# Pairing with the Arg30 strand: a minibinder against a sea star C-type lectin domain protein

Arg30 of the target lies in an exposed strand, with Arg27 close by and the hydrophobic residues Ile28, Ala29 and Val33 around them. A binder that covers this strand must therefore answer positive charge and greasy surface within a few residues. The target is a C-type lectin domain-containing protein from *Patiria miniata*.

Target sequence: MRNVWQVLLVLFAILNQKSLADGPCRRIARYTVYDCEPAWQAFKDNCYLRVAEGKNYSDAKQHCQSYSKQWRPTHLASILSDDENQFIATLIDSSDTWIGYNDLAVEGVYTWLDGSPAGYTNWKPGFPVGDAYGNQDCIHMFEGPQWKEFYCDGKMNFVCKMPRHVPLSKRTDSR

The starting design is a minibinder of 63 residues.

Starting sequence: RKLDFSEKGLIIDVYLAKDENGEEIYHVIGYDPDGNSASFDMALEQKDIIYILAKIVEKLEAL

Backbone model:
């Protein structure tokens, strides 16, 4: 039984909402948004963590993934714009640093571990050099903001990236 | 005073609505983890979630 009290509350809310227009409105989006946890740095839609522990690429990948939360998977950082690249370059303070770019699945086809679309790159001049002896399939920042290939067994610092928001399309409560 | 939404998160709802002149706008409502709410209206061309978050946090922290 939906009582008159519920009807009056809805009507009262409509009549007293000065910021709303002439009638019922339609929700078109819902986000859950998070602050970054301590030690993580915010930049736009993401939280970033520099991990100053020398790890090979596989171990660094697993380390980042261990930070994952429900609906907020965490990976070695993708870099999708020059602004993001400059932010990460500042965060790493010129240290050699693994990023999520690699051609591990298909030689010569570079992808981000987090599934972000390829497009933006910032290769150090002369890189990538392509196939050489040994598999240099893993990508790092080296002596600044520019990228190069290296052996995936090399140990270096790394950056993890976690999204700050979960859009409605990733939840069962939309629709 | 200072919101903590690192663990539970802050919910942002965006509604399509009309202003008093019949022009379409976004009506934005944010809810902090304790259930307090704040809102504002914005033009349709503004869709940056970080801008929206900053506005909502400012209003919620002023309560």
């Amino acid at each position: 039984m939906r009582n008159v009290w519920q009807v009056l509350l809805v009507l009262f809310a409509i009549l007293n909402q000065k910021s709303l227009a002439d009638g019922p409105c339609r929700r078109i989006a819902r986000y859950t948004v998070y602050d970054c946890e301590p030690a993580w740095q915010a930049f736009k839609d993401n939280c970033y963590l520099r991990v100053a522990e020398g790890k090979n690429y596989s171990d660094a990948k697993q380390h980042c993934q261990s930070y994952s939360k429900q609906w907020r998977p965490t990976h070695l950082a993708s870099i999708l714009s020059d602004d993001e690249n400059q932010f990460i370059a500042t965060l790493i303070d010129s240290s050699d640093t693994w990023i999520g770019y690699n051609d591990l699945a298909v030689e010569g086809v570079y992808t981000w571990l987090d599934g972000s679309p390829a497009g933006y790159t910032n290769w150090k001049p002369g890189f990538p050099v392509g196939d050489a002896y040994g598999n240099q399939d893993c990508i790092h920042m080296f002596e600044g903001p520019q990228w190069k290939e290296f052996y995936c067994d090399g140990k270096m610092n790394f950056v993890c990236k976690m999204p700050r928001h979960v859009p409605l399309s990733k939840r069962t409560d939309s629709r | 005073r200072k919101l903590d939404f690192s663990e539970k998160g802050l919910i942002i709802d965006v509604y399509l609505a009309k202003d008093e002149n019949g022009e379409e706008i976004y009506h934005v409502i944010g809810y902090d983890p304790d259930g307090n709410s704040a809102s504002f209206d914005m033009a349709l061309e503004q869709k940056d979630i970080i801008y929206i978050l900053a506005k909502i946090v400012e209003k919620l922290e002023a309560l």

All structures and binding outcomes described here are computed by models; none has been measured.

In the starting model, the binder's strand 1 runs along target residues Arg26 to Val33, joined by backbone hydrogen bonds. Its Asp13 forms salt bridges with Arg27 and Arg30. The loop before the strand places Phe5 on Tyr34 and Asp35, and helix 1 covers Tyr31 and Val33. Each variant below alters the current baseline, and replaces it only if predicted to bind better.

## The leading loop and the ends of strand 1

The first variant combines F5L, K8R, A17M and K18R. Phe5 packs against Tyr34 and Asp35 and shares a backbone hydrogen bond with Asp35. Lys8 lightly touches Thr32 and Tyr34, while Ala17 and Lys18 graze the region from Ala21 to Cys25. Relative to the baseline, the predicted affinity is lowered, and by a large margin. Leu5 keeps the backbone bond but loses Tyr34. Met17 gains packing on Cys25, and Arg18 finds no lasting partner. The lost aromatic contact with Tyr34 may contribute, though four replacements share the result.

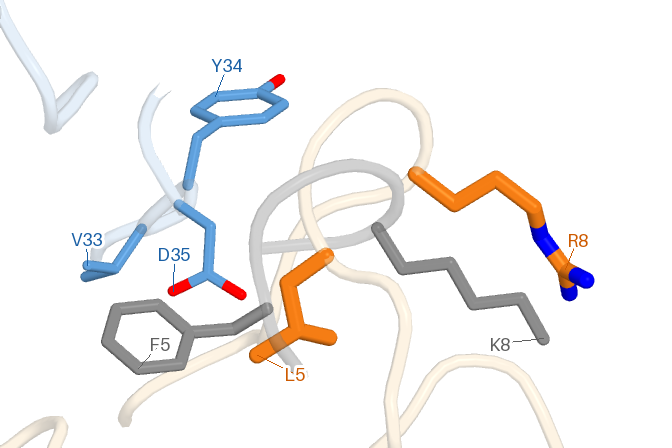
Close-up of F5L and K8R, with the old side chains in gray, the new ones in orange and target residues Val33, Tyr34 and Asp35 in blue. Only one of the repeated predictions is pictured each time, with dashes for its possible hydrogen bonds; the discussion ignores those that don't recur across predictions.

The next variant carries E7R, L10F, D13S and K18G. Glu7 lightly touches Tyr34, Leu10 is bonded through its backbone to Val33, and Asp13 bridges Arg27 and Arg30. Lys18 is again marginal. The bottom line is much poorer predicted binding: the model finds no trustworthy placement for this binder, so no new contacts can be described. One plausible factor is that Ser13 has no negative charge to offer the two arginines.

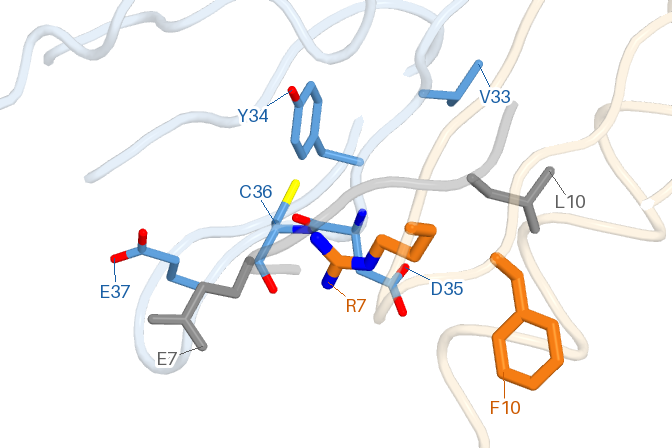
Close-up of L10F and E7R, the variant laid onto the earlier design's pose, near target residues Val33, Tyr34, Asp35, Cys36 and Glu37.

## The end of strand 1 and the face of helix 1

L16P and I49R come together in the next variant. Leu16 holds a backbone hydrogen bond with Arg26, and Ile49 packs on Tyr31 and Val33. With both installed, the model expects a superior binder. Pro16 loses the backbone bond and rests on Ile28 instead. Arg49 packs on Tyr31 and His165 and forms a salt bridge with the target's Asp45. Asp13 keeps its bridge to Arg30 but not the one to Arg27. The new charge pairing at Asp45 is the likeliest benefit, although the two replacements are not separated. Both enter the baseline.

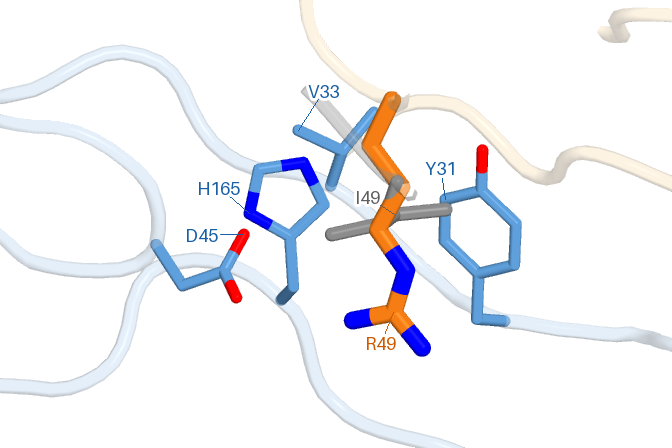
Close-up of I49R with target residues Tyr31, Val33, Asp45 and His165.

## The middle of strand 1

L10F now returns alongside D13Y. In the new baseline, Leu10 both bonds to and packs on Val33, while Asp13 packs on Arg27 and Arg30 and bridges Arg30. When these replacements are applied, contact with the target is predicted to weaken greatly. The binder has no dependable modelled position. Tyrosine, like serine before it, cannot supply the negative charge of Asp13, but L10F is present in both variants and may matter as much.

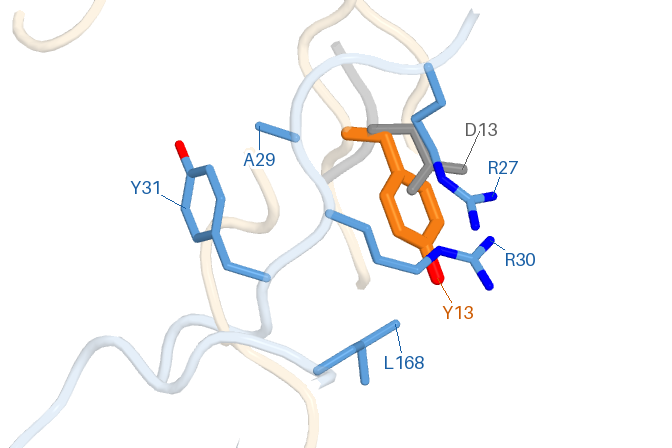
Close-up of D13Y, the variant laid onto the earlier design's pose, with target residues Arg27, Ala29, Arg30, Tyr31 and Leu168.

G9Q and L10M form the next variant. Gly9 makes slight contact with Thr32, Val33 and Tyr34, and Leu10 has the same role as before. Together they make predicted binding far weaker, again without a reliable placement. Gln9 is much bulkier than glycine and may crowd the loop, but the model cannot show whether it or Met10 is responsible.

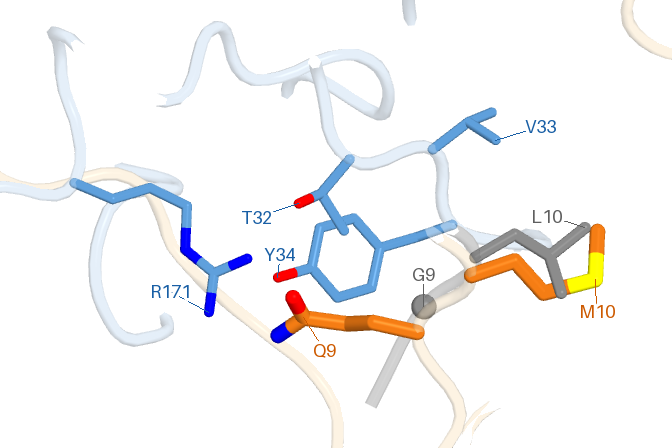
Close-up of L10M and G9Q, the variant laid onto the earlier design's pose, with target residues Thr32, Val33, Tyr34 and Arg171.

## Strand 1 and helix 1 around Tyr31 and Val33

Consider L10T, I12S, P16R and L53Q. Leu10 and Leu53 both pack on Val33, Ile12 bonds through its backbone to Tyr31 and packs on it, and Pro16 rests on Ile28. Relative to the baseline, the predicted affinity is lowered. Thr10 keeps its backbone bond but no longer packs on Val33. Arg16 regains a backbone bond to Arg26, and the side chain of Gln53 hydrogen-bonds to the backbone of Val33 and to Asp35 and Arg164. These added polar contacts evidently do not compensate, perhaps because three of the replacements put polar groups where hydrophobic ones had been touching the target.

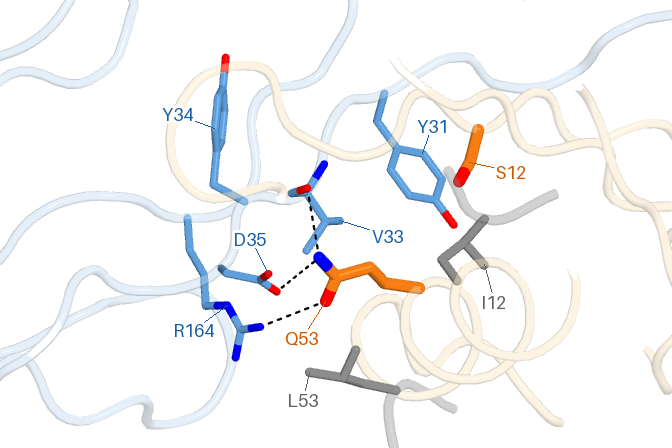
Close-up of I12S and L53Q with target residues Tyr31, Val33, Tyr34, Asp35 and Arg164.

The next variant holds E7D, V14I, P16L and L53N. Glu7 lightly touches Tyr34, Val14 bonds through its backbone to Ile28 and Ala29 and packs on both, and Pro16 and Leu53 sit on Ile28 and Val33. The bottom line is improved predicted binding. Asp7 and Ile14 repeat the contacts of their predecessors. Leu16 recovers the backbone bond to Arg26, and Asn53 hydrogen-bonds to Tyr31 while still packing on Val33. Those two gained hydrogen bonds probably help, but no single replacement can take the credit. All four are carried forward.

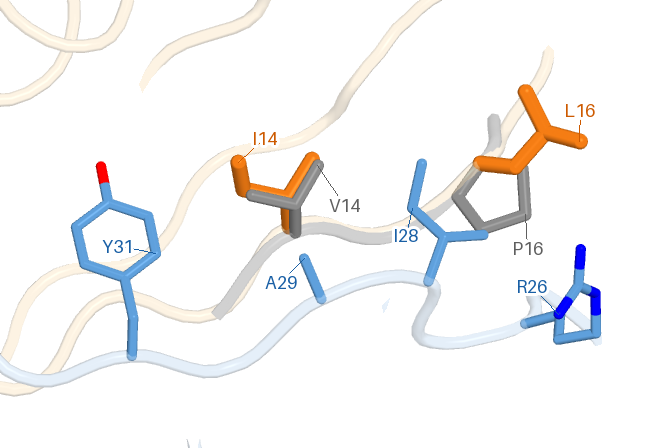
Close-up of V14I and P16L, the old binder laid onto the new pose, with target residues Arg26, Ile28, Ala29 and Tyr31.

## Position 14 and its surroundings

G9P and I14V are tried as a pair. Gly9 only grazes Thr32, Val33 and Tyr34; the binder's Ile14 bonds through its backbone to Ile28 and Ala29 and packs on both. With the pair installed, the model expects an inferior binder. Yet Pro9 packs more fully on Thr32 and Tyr34, and Val14 retains every contact of Ile14. The contacts do not explain the loss.

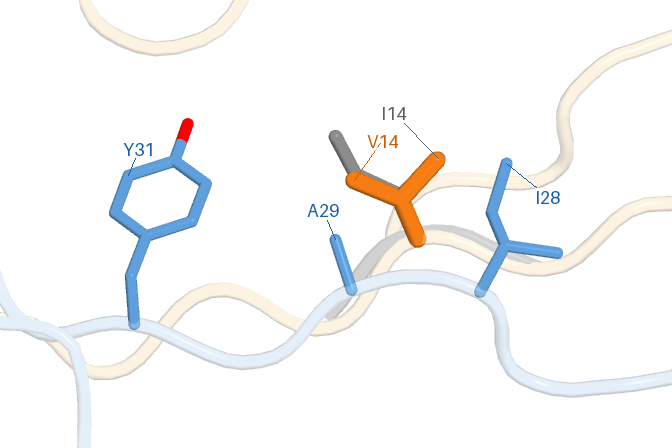
Close-up of I14V with target residues Ile28, Ala29 and Tyr31.

F5P, I14A, Y15F and R49P follow. Phe5 and Ile14 act as already described, Tyr15 packs on Ala21, Cys25, Arg26 and Arg27, and Arg49 bridges Asp45, hydrogen-bonds to His165 and packs on Tyr31 and His165. When these are applied, contact is predicted to weaken greatly. The whole binder shifts. Pro5 keeps only Asp35, Ala14 packs only on Ile28, Phe15 drops Ala21, and Pro49 touches only His165. Lost side-chain bulk and the lost charge at position 49 are likely causes, in unknown proportion.

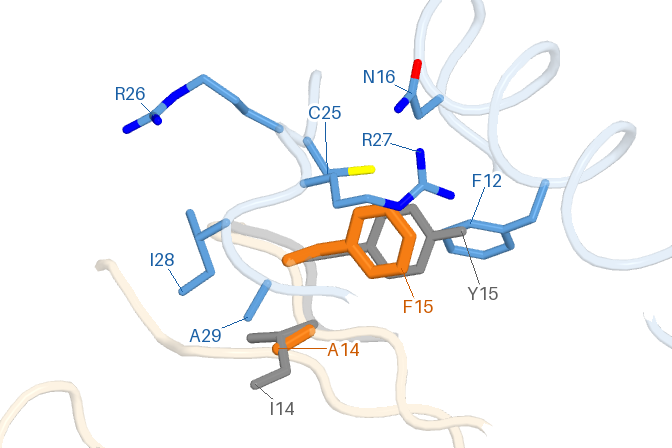
Close-up of I14A and Y15F, the old binder laid onto the new pose, with target residues Phe12, Asn16, Cys25, Arg26, Arg27, Ile28 and Ala29.

The pair G9P and I14V reappears with R49I and N53Y, which replace the Asp45 bridge and the hydrogen bond to Tyr31. This set makes predicted binding much weaker. Pro9 packs on Thr32 and Tyr34, and Val14 also reaches Tyr31. Ile49 keeps Tyr31 and His165 without the bridge, and Tyr53 turns to Arg164 while still packing on Val33. The pair alone cost less, so the further loss probably comes with R49I and N53Y; an uncharged Ile49 cannot pair with Asp45.

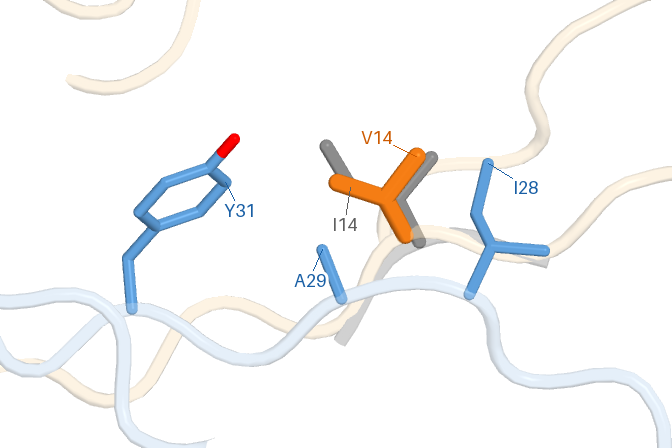
Close-up of I14V, in the variant with four replacements, with target residues Ile28, Ala29 and Tyr31.

## Helix 1 and residues away from the contact surface

Consider K8H, E20I, R49E and I50S. Lys8 makes slight contact with Thr32 and Tyr34, Glu20 has no steady contact, Arg49 bridges Asp45, and Ile50 packs on Lys44. Relative to the baseline, the predicted affinity is lowered. His8 and Ile20 change little. Glu49 still packs on Tyr31 and His165 and hydrogen-bonds to His165, but now sits near Asp45 with the same charge. Ser50 loses Lys44. Repulsion at Asp45 is the most plausible cause.

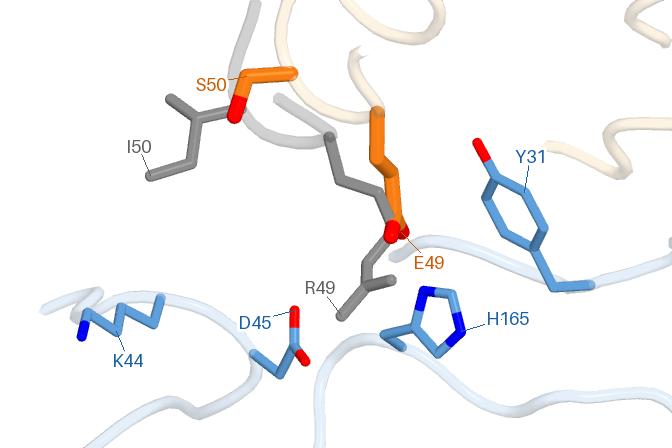
Close-up of R49E and I50S with target residues Tyr31, Lys44, Asp45 and His165.

A54S and L63Q alter two residues that do not touch the target, one in helix 1 and one at the chain's end. The bottom line is much poorer predicted binding. Neither new residue gains a contact, while Asp13 loses its packing on Arg30 and Arg49 its hydrogen bond to His165. How such distant replacements would cause this is unclear from the contacts.

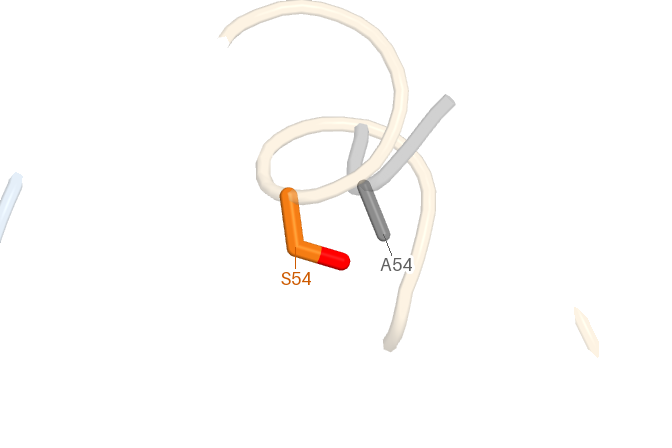
Close-up of A54S, with no target residue close enough to be drawn.

## The Cys25 end of strand 1

A17M, D32E, K47F and I50K make up the next variant. Ala17 packs on Cys25 and Ile50 on Lys44, whereas Asp32 and Lys47 have no steady contact. With these installed, the model expects a superior binder. Met17 now packs on Gln6, Val10 and Cys25, while Glu32, Phe47 and Lys50 touch nothing steadily. Phe5 and Ile12 add packing on Val33, and the backbone of Ser6 bonds to Arg72. The longer, hydrophobic Met17 probably helps by reaching Val10, though A17M also appeared in the first, much weaker variant. All four replacements join the baseline.

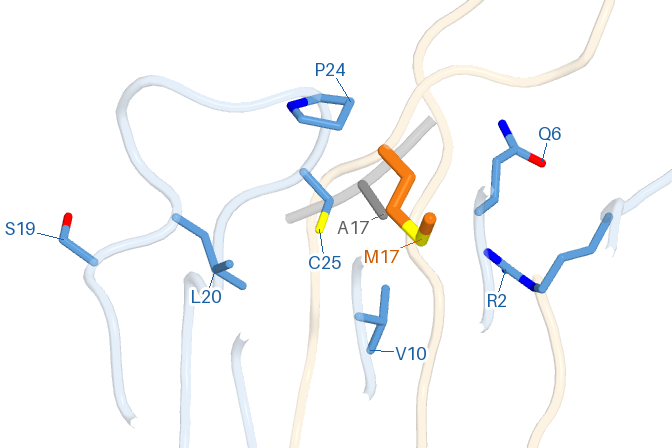
Close-up of A17M with target residues Arg2, Gln6, Val10, Ser19, Leu20, Pro24 and Cys25.

F5M, L10D, I11V and M17A come next. Phe5 packs on Val33, Tyr34 and Asp35, Leu10 bonds through its backbone to Val33, Ile11 packs on Arg30, and Met17 has its newly gained contacts. When these are applied, contact is predicted to weaken greatly, with no credible placement of the binder. A charged Asp10 beside hydrophobic Val33 is a plausible problem, but not an isolated one.

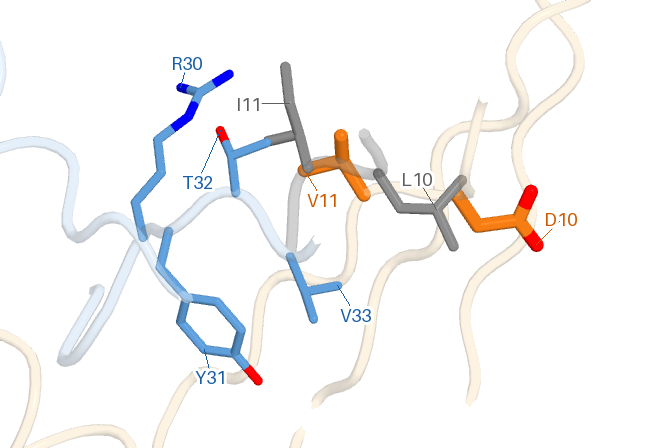
Close-up of L10D and I11V, the variant laid onto the earlier design's pose, with target residues Arg30, Tyr31, Thr32 and Val33.

## Aromatic and aliphatic side chains on strand 1

I14Y and R49Y are joined by E20Q and I25T. Ile14 and Arg49 keep their established roles, Glu20 grazes Met1, and Ile25 lacks steady contact. The set makes predicted binding weaker. Tyr14 keeps the backbone bonds and adds packing on Tyr31. Tyr49 still packs on Tyr31 and His165 but loses both the bridge and the hydrogen bond. The uncharged side chain at position 49 is a likely contributor.

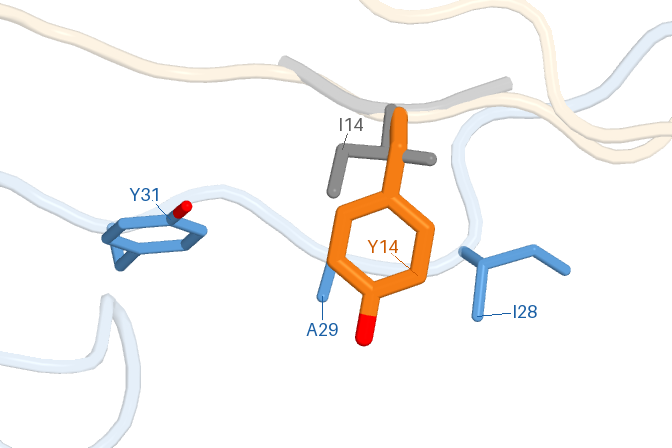
Close-up of I14Y with target residues Ile28, Ala29 and Tyr31.

Consider I14W, D41E, I52M and N53V. Asp41 and Ile52 only graze Arg2 and Tyr31, while Asn53 hydrogen-bonds to Tyr31 and packs on Tyr31 and Val33. Relative to the baseline, the predicted affinity is lowered by a large margin. Trp14 spreads onto Tyr31, and Asp13 gains a bridge to Arg27. Val53 keeps only Val33, and Arg49 loses its hydrogen bond to His165. Valine's inability to hydrogen-bond through its side chain may matter, as may the bulk of Trp14.

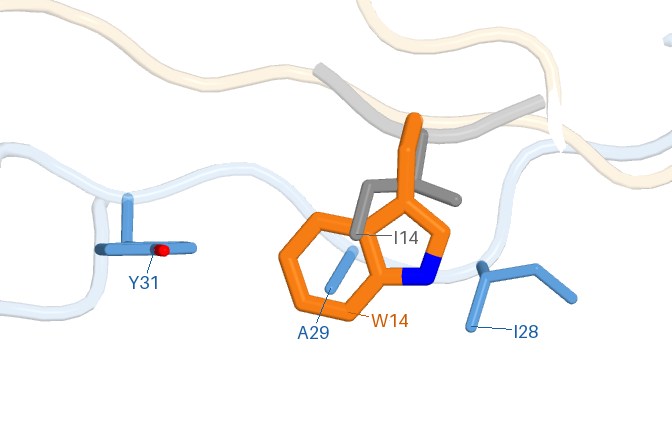
Close-up of I14W with target residues Ile28, Ala29 and Tyr31.

L10K and Y15L form the last variant. Leu10 bonds through its backbone to Val33, and Tyr15 packs on the target's Val10, Ile14, Leu20, Arg26 and Arg27. The bottom line is much poorer predicted binding. Lys10 keeps its backbone bond, but Leu15 gives up Val10, Ile14 and Leu20 for Cys25. Phe5 also loses Val33, Tyr34 and its bond to Asp35. The smaller Leu15 probably covers less of the hydrophobic patch.

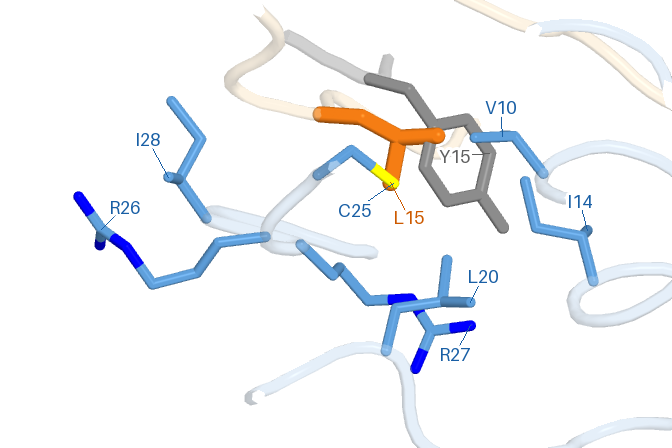
Close-up of Y15L with target residues Val10, Ile14, Leu20, Cys25, Arg26, Arg27 and Ile28.

## The final design

The best design overall is the variant that introduced A17M, D32E, K47F and I50K on top of E7D, V14I, I49R and L53N. It is predicted to bind far better than the starting design, and its modelled interface is confident. Asp7 now also forms a salt bridge with Lys69.

Final sequence: RKLDFSDKGLIIDIYLMKDENGEEIYHVIGYEPDGNSASFDMALEQFDRKYINAKIVEKLEAL

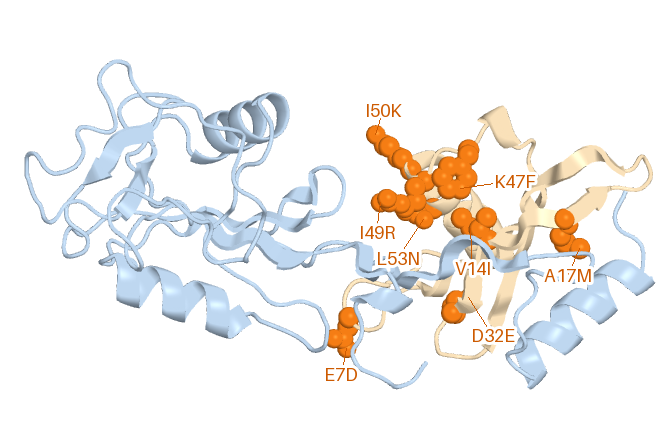
The whole final complex, with the target in pale blue, the binder in pale orange and the side chains that differ from the start as orange spheres.

## What this target wants from a binder

The predictions favor a binder strand paired with target residues Arg26 to Val33, with its side chains matched to each neighbour. Position 13 appears to need a negative charge for Arg30; serine and tyrosine both failed there, though always beside L10F. Position 49 favors arginine, which pairs with Asp45 and reaches His165. Proline, isoleucine, glutamate and tyrosine all appeared there in weaker variants, and glutamate adds repulsion.

Hydrophobic and aromatic residues suit much of the rest. Phe5 covers Val33 and Tyr34, and leucine, proline and methionine did not match it. Tyr15 covers Val10, Ile14 and Leu20 of the target, and variants with phenylalanine or leucine there fared much worse. Leu10 is best left alone, since every variant that changed it lost. Ile14 is the safest choice at its position, though valine made the same contacts and its cost was never isolated. Met17 looks useful for reaching Val10, but only within the final combination. At position 53, asparagine combines a hydrogen bond to Tyr31 with packing on Val33; glutamine, tyrosine and valine came with losses.

What to avoid, on these predictions, is negative charge near Asp45, loss of the negative charge facing Arg30, and replacement of Gly9, which was followed by a loss each time. Residues far from the target also deserve caution: A54S and L63Q touched nothing, yet the predicted cost was large. Because replacements were always made in groups, these preferences are best tested one position at a time.